Biochemist: The target is Cu-Zn superoxide dismutase from Schistosoma mansoni: MKAVCVMTGTAGVKGVVKFTQETDNGPVHVHAEFSGLKAGKHGFHVHEFGDTTNGCTSAGAHFNPTKQEHGAPEDSIRHVGDLGNVVAGADGNAVYNATDKLISLNGSHSIIGRTMVIHENEDDLGRGGHELSKVTGNAGGRLACGVIGLAAE

The starting binder is a nanobody: EVQLVESGGGLVQAGGSLRLFCAASGFPFGYVLMAWLRQAPGKRREWVAMIYHDGSALYADSVKDRFTISRDNAKNTVSLQMNSLKPEDTAIYFCAADGVYDESRGKYTPHWGQGTQVTVSS

Structure prediction before any mutation:
């Protein structure tokens, strides 16, 4: 099963995210490419609503059906939507590749119809000691977002 | 214009209770994760509680079982019921909203209000 997300925003950041899940309840392969990012790490999350009627605000919070604190993708305590960081080079381009076991393209944890968001700042993975570390990873503003849809093939 | 206005702070004896309120405007409140933060004298600001659109809540360990966060999406308000208050709860309490569009900065950013003072006397 395949899904795709085209990400746009007001700051000139663009991205395309591709998802592949070979078997039901199996791991999801995530490949993303971005341009227009400031060099460094950028928080990268699935947000609950595929609603962009108020830009990236109406996407809501991180997708968190299990009602856990924010964490890293490898943590047992994390939001389902917590995909860690995208790392941009000095040219503003980034490539992200990961395999995740909590997101899914089917079932109750399906991310289909939800929103990807890339953030201004580094996601501290819940470890930064900031008042927002356990809430959002202190990743800051939302640079670009897009709705996750079904893809052909 | 995004506004968050906290109220309900004051002086209370240890073991007492207070209820804080936050009036929100200028953004689509029903979509937005809301939180209470606090800053005690000489300390960093810390997370206290957060509440999702559907009323689900999470709490910092230091306030769990004593504090209850709630929201009213019809009135655009968030409240924090604080029971069994301790001197350690003395702080400025801030209402916060995540991912709200700030037209003056052209960005989606976290927002918080000016805060309301809570003082717990022993």
């Amino acid at each position: 099963m395949k899904a795709v997300c085209v990400m746009t925003g007001t700051a000139g950041v663009k991205g395309v995210v591709k998802f592949t899940q070979e078997t039901d309840n199996g791991p999801v392969h995530v490949h993303a490419e971005f341009s227009g990012l400031k060099a460094g790490k950028h928080g990268f999350h699935v947000h609950e609503f595929g609603d962009t009627t108020n830009g990236c605000t109406s996407a809501g919070a991180h997708f968190n059906p299990t009602k856990q604190e924010h964490g890293a993708p490898e943590d047992s305590i994390r939001h389902v939507g917590d995909l860690g960081n995208v790392v941009a080079g000095a040219d503003g381009n980034a490539v992200y590749n990961a395999t995740d076991k909590l997101i899914s393209l089917n079932g109750s944890h399906s991310i289909i119809g939800r929103t990807m968001v890339i953030h201004e700042n580094e996601d501290d993975l819940g470890r930064g000691g900031h008042e927002l570390s356990k809430v959002t990873g202190n990743a800051g503003g939302r640079l670009a977002c897009g709705v996750i849809g079904l893809a052909a093939e | 214009e995004v506004q968050l206005v906290e109220s309900g702070g004051g002086l209370v004896q240890a073991g007492g209770s207070l209820r804080l309120f936050c009036a929100a405007s200028g953004f689509p409140f029903g979509y937005v994760l809301m939180a209470w933060l606090r800053q005690a004298p000489g300390k960093r600001r810390e997370w206290v509680a957060m509440i999702y659109h559907d009323g689900s809540a999470l709490y910092a360990d230091s306030v769990k079982d004593r504090f209850t966060i709630s929201r009213d999406n019809a009135k655009n308000t968030v409240s924090l019921q604080m029971n069994s208050l301790k001197p350690e709860d003395t702080a400025i309490y801030f209402c916060a909203a995540d991912g709200v569009y700030d037209e003056s900065r052209g960005k989606y950013t976290p927002h918080w209000g000016q805060g309301t003072q809570v003082t717990v006397s022993s």

How does it sit?

Structural biologist: Numbering runs sequentially along each chain, not by an antibody scheme. In CDR3, Y108 lies against target G55, C56, T57 and R142, while D98 forms a salt bridge with that arginine. CDR1's Y31 rests on target F49, D51 and S58, CDR2's Y52 meets target A61 and N64, and the framework reaches target E131 and V135. All structures and binding outcomes here are computed, with no experiment behind them.

Biochemist: How does the first candidate, P to M at position 110, fare?

Structural biologist: It is expected to be a stronger binder. This CDR3 residue keeps target L132 but leaves G140, and binder W47 loses target E69 and K134. Those losses don't explain the gain, but this becomes the working design.

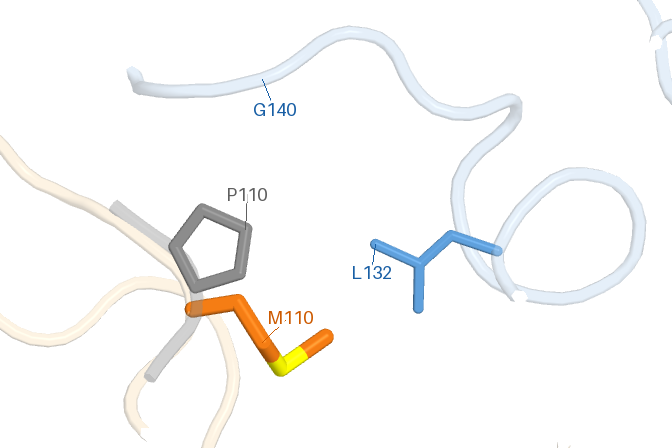
P to M at position 110 beside target L132 and G140, with the old side chain gray, the new one orange and target residues blue. Throughout, dashed lines are the polar contacts of just the one model drawn; a bond that most other predictions lack is treated as absent in the text.

Biochemist: What about Y to S at both positions 52 and 108?

Structural biologist: Predicted binding is far weaker, so both tyrosines stay. Binder S52 gives up target A61 and N64. Binder S108 hydrogen-bonds to target T57 and keeps R142, but no longer covers G55 through T57. Lost aromatic surface is a plausible cause, though the mutations aren't separated.

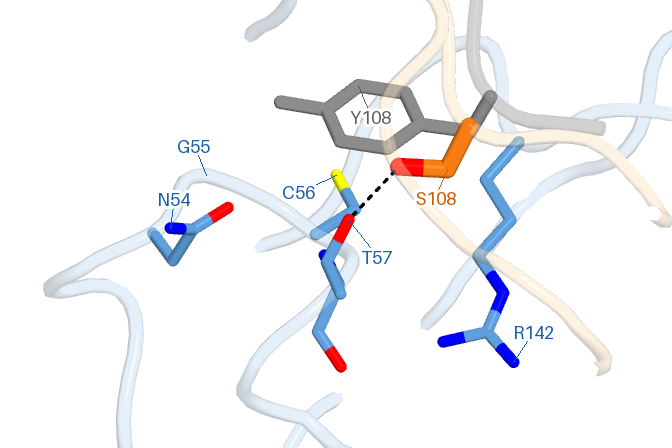
Y to S at position 108, with target G55, C56, T57 and R142.

Biochemist: And M to I at position 34?

Structural biologist: That is a better predicted binder, and it is carried forward. Neither side chain at this CDR1 position steadily touches the target. It usually points into a nanobody's core, so the effect may be indirect. Binder W47 regains target K134 and binder W112 meets target E131, although binder Y108 loses its backbone hydrogen bond with target R142.

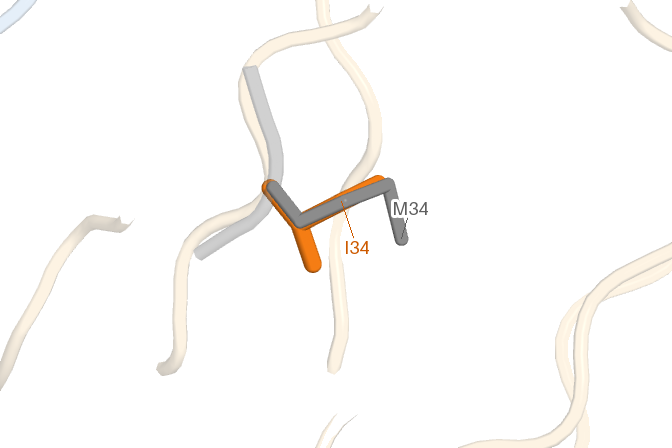
M to I at position 34, with no target residue near enough to draw.

Biochemist: Y to N at position 52, with G to H at position 106?

Structural biologist: Predicted binding is about the same, and neither is adopted. Binder N52 loses the hydrogen bond to target N64 and only grazes E48 and A61. CDR3 position 106 just brushes target T10 either way. The tyrosine may be dispensable, unless the mutations offset each other.

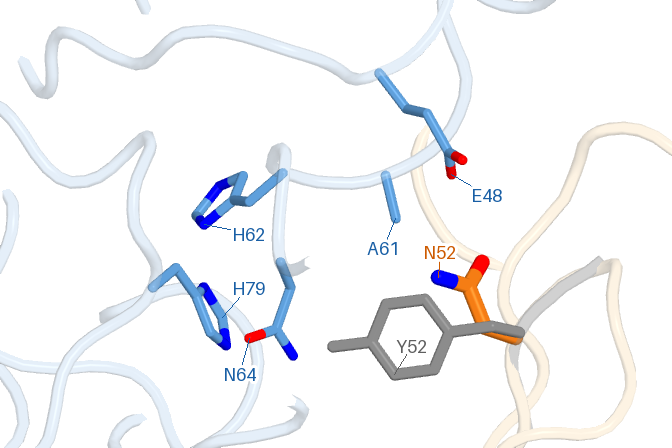
Y to N at position 52, with target E48, A61 and N64.

Biochemist: What happens with K to L at position 107 and M back to P at position 110?

Structural biologist: Predicted binding is stronger, and both enter the working design. In CDR3, position 107 trades a salt bridge with target E120 for hydrophobic contact with L143, while binder R105 takes over the bridge. Binder P110 again touches target G140 as well as L132. Adding nonpolar contact while keeping the charge paired may help, but neither mutation can be credited alone.

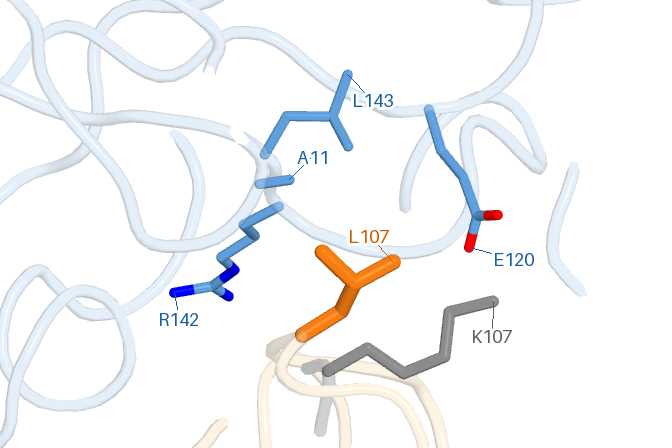
K to L at position 107, with target E120 and L143.

Biochemist: G to L at position 99?

Structural biologist: It is a far poorer predicted binder, so glycine stays. This CDR3 glycine's backbone hydrogen-bonds to target T57. With leucine, the nanobody cannot be placed reliably, so a lack of room for the side chain is only a guess.

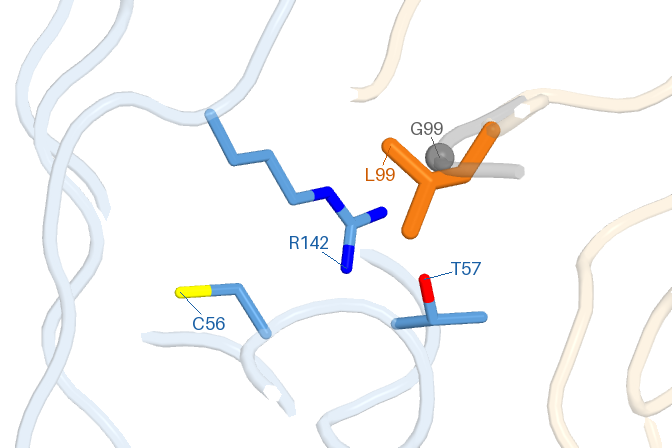
G to L at position 99, with target C56, T57 and R142.

Biochemist: How about R to T at position 105?

Structural biologist: This candidate is expected to be a weaker binder and is set aside. The CDR3 arginine pairs with target E120, whereas the short, neutral threonine finds no lasting partner. A new salt bridge from binder D54 to target K67 apparently doesn't compensate.

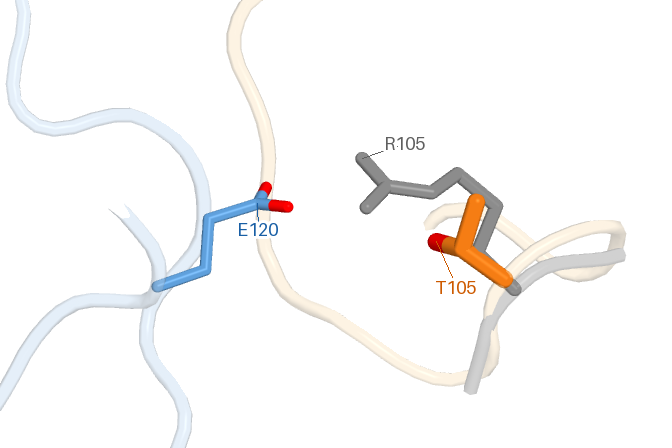
R to T at position 105, with target E120.

Biochemist: And Y to W at position 31?

Structural biologist: Predicted binding is essentially unchanged, so tyrosine remains. Tryptophan also lies on target F49, D51 and S58 and hydrogen-bonds to D51. It adds target N54, while binder L33 loses target V135. Either hydrogen-bonding aromatic seems to suit this patch.

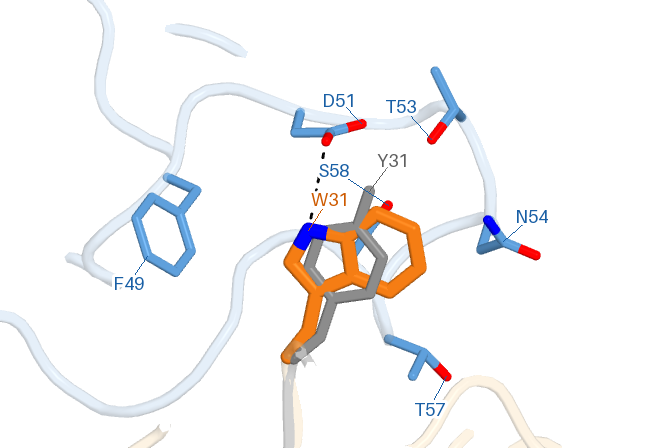
Y to W at position 31, with target F49, D51, N54 and S58.

Biochemist: What does M to Y at position 50 do?

Structural biologist: It gives a comparable predicted binder and isn't kept. This CDR2 residue still touches target V135 and adds hydrogen bonds to target H79 and the K134 backbone, but binder W47 loses V135. New polar bonds may only repay the cost of shedding water.

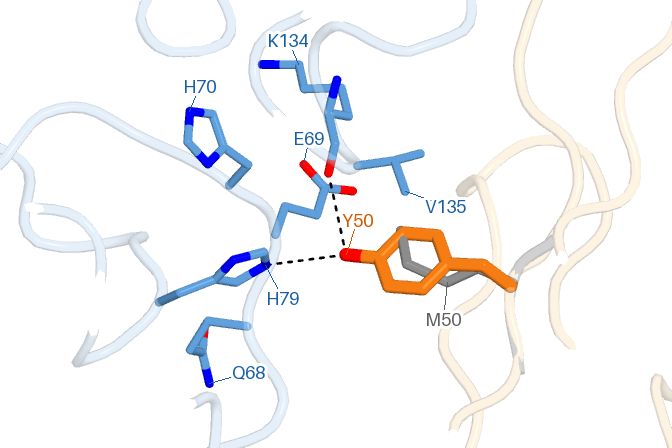
M to Y at position 50, with target H79, K134 and V135.

Biochemist: V to A at position 32?

Structural biologist: Predicted binding is much weaker, and valine stays. It only skims target T57, and alanine makes no persistent contact. Nearby, however, binder P28 loses target T57, and binder Y31 shifts from target D51 toward N54 and T57. Valine's bulk may hold CDR1 in shape.

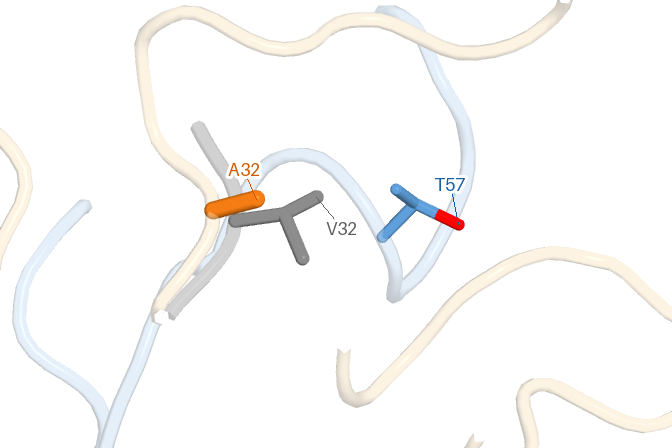
V to A at position 32, with target T57.

Biochemist: What about L to I at position 33 plus L to M at position 107?

Structural biologist: The pair makes a much poorer predicted binder and is dropped. In CDR1, I33 keeps target A61 but loses V135, while binder M107 keeps target L143 and adds E120. Side-chain shape may matter, but these modest changes don't explain so large a decline or show which mutation causes it.

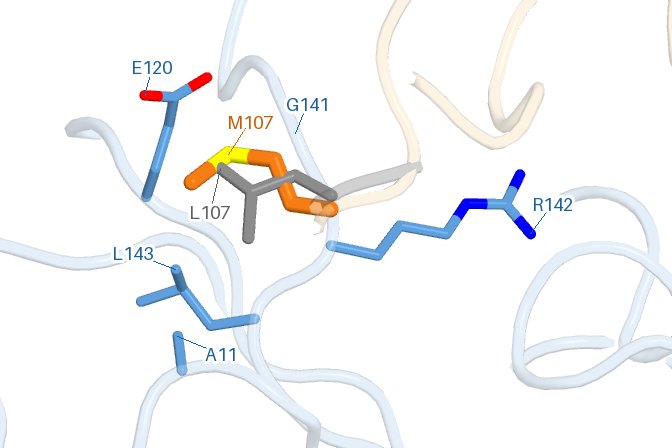
L to M at position 107, with target E120 and L143.

Biochemist: And P to T at position 28 with P to I at position 110?

Structural biologist: That is expected to be a far weaker binder, so both prolines remain. In CDR1, T28 replaces close contact with target N54 and T57 by a hydrogen bond to N54. Binder I110 holds target L132 but not G140. Methionine also lacks G140 without harm, so that loss alone is an unlikely explanation.

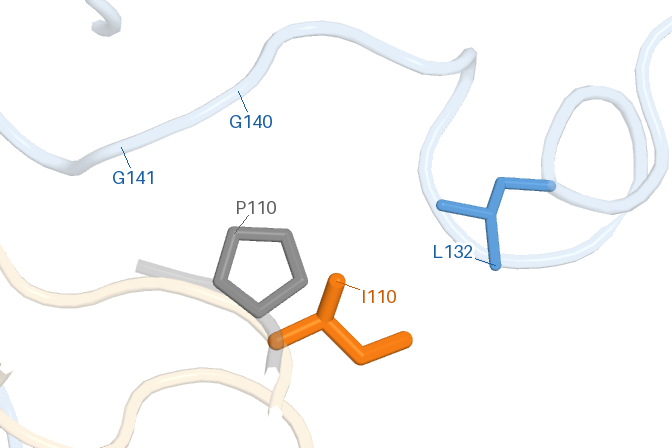
P to I at position 110, with target L132, G140 and G141.

Biochemist: Y to R at position 52?

Structural biologist: Predicted binding stays roughly level, and the working design is unchanged. Arginine exchanges target A61 and N64 for a salt bridge with E48 and a hydrogen bond to the H62 backbone, while binder S56 loses target K67. It looks like an even trade.

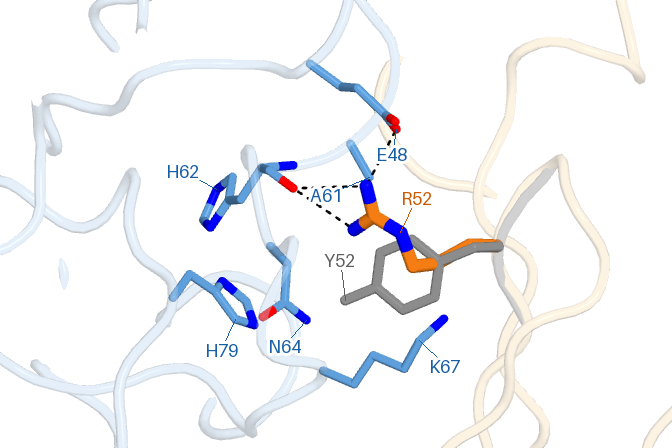
Y to R at position 52, with target E48, A61, H62 and N64.

Biochemist: How does Y to L at position 108 fare?

Structural biologist: It is a far poorer predicted binder and is discarded. Leucine retains target C56, T57 and R142 but misses G55. Binder P28, L33 and G106 also lose contacts, suggesting that the broad ring helps seat the whole nanobody.

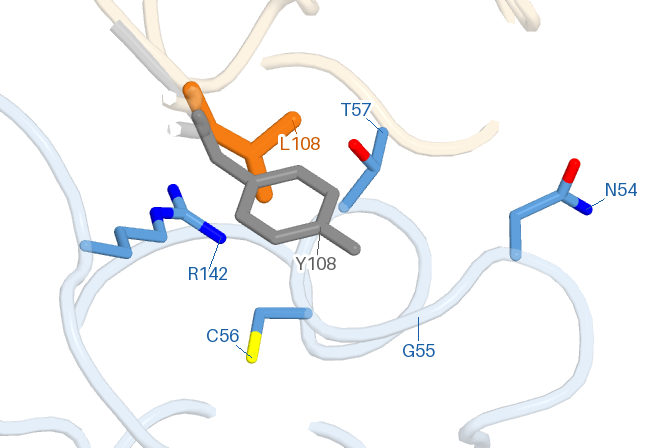
Y to L at position 108, with target G55, C56, T57 and R142.

Biochemist: And P to N at position 110?

Structural biologist: Predicted binding is far weaker, so proline is retained. Asparagine leaves target G140 and scarcely reaches L132, and binder L33, W47 and Y52 lose contacts too. A polar amide probably suits the target's leucine less than proline or methionine does.

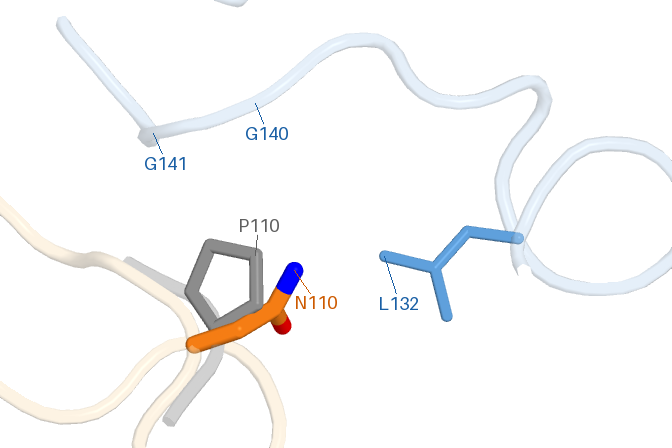
P to N at position 110, with target L132, G140 and G141.

Biochemist: Which design comes out best overall?

Structural biologist: The one carrying M to I at position 34 and K to L at position 107: EVQLVESGGGLVQAGGSLRLFCAASGFPFGYVLIAWLRQAPGKRREWVAMIYHDGSALYADSVKDRFTISRDNAKNTVSLQMNSLKPEDTAIYFCAADGVYDESRGLYTPHWGQGTQVTVSS

It is expected to be a far stronger binder than the start, and its interface is predicted with confidence.

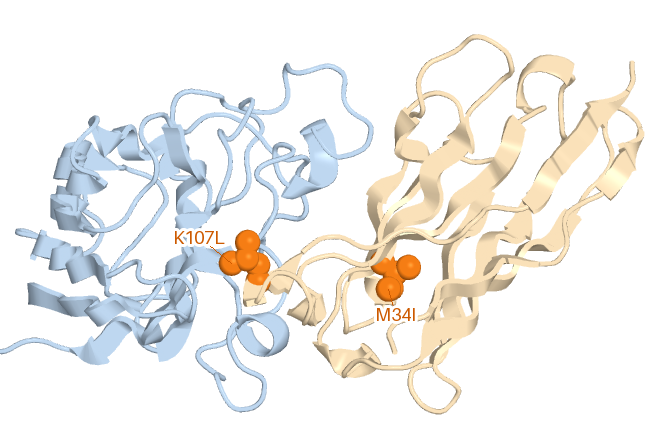
The final complex, with the target pale blue, the binder pale orange and side chains that differ from the start as orange spheres.

Biochemist: So what does this target want from a binder?

Structural biologist: The predictions favor a CDR3 with tyrosine at 108 over target G55 through T57, glycine at 99, arginine at 105 for target E120, and proline or methionine at 110 against target L132. Leucine at 107 meets target L143, though its support comes only from paired mutations. Binder D98 and R45 form salt bridges with target R142 and E131, but neither is varied.

In CDR1, they favor a hydrogen-bonding aromatic at 31, with valine at 32 and isoleucine at 34 probably supporting the loop. CDR2 positions 50 and 52 accept some alternatives without predicted gain. They argue against enlarging binder position 99, shrinking 32, removing the ring at 108 or the charge at 105, and putting a polar amide at 110.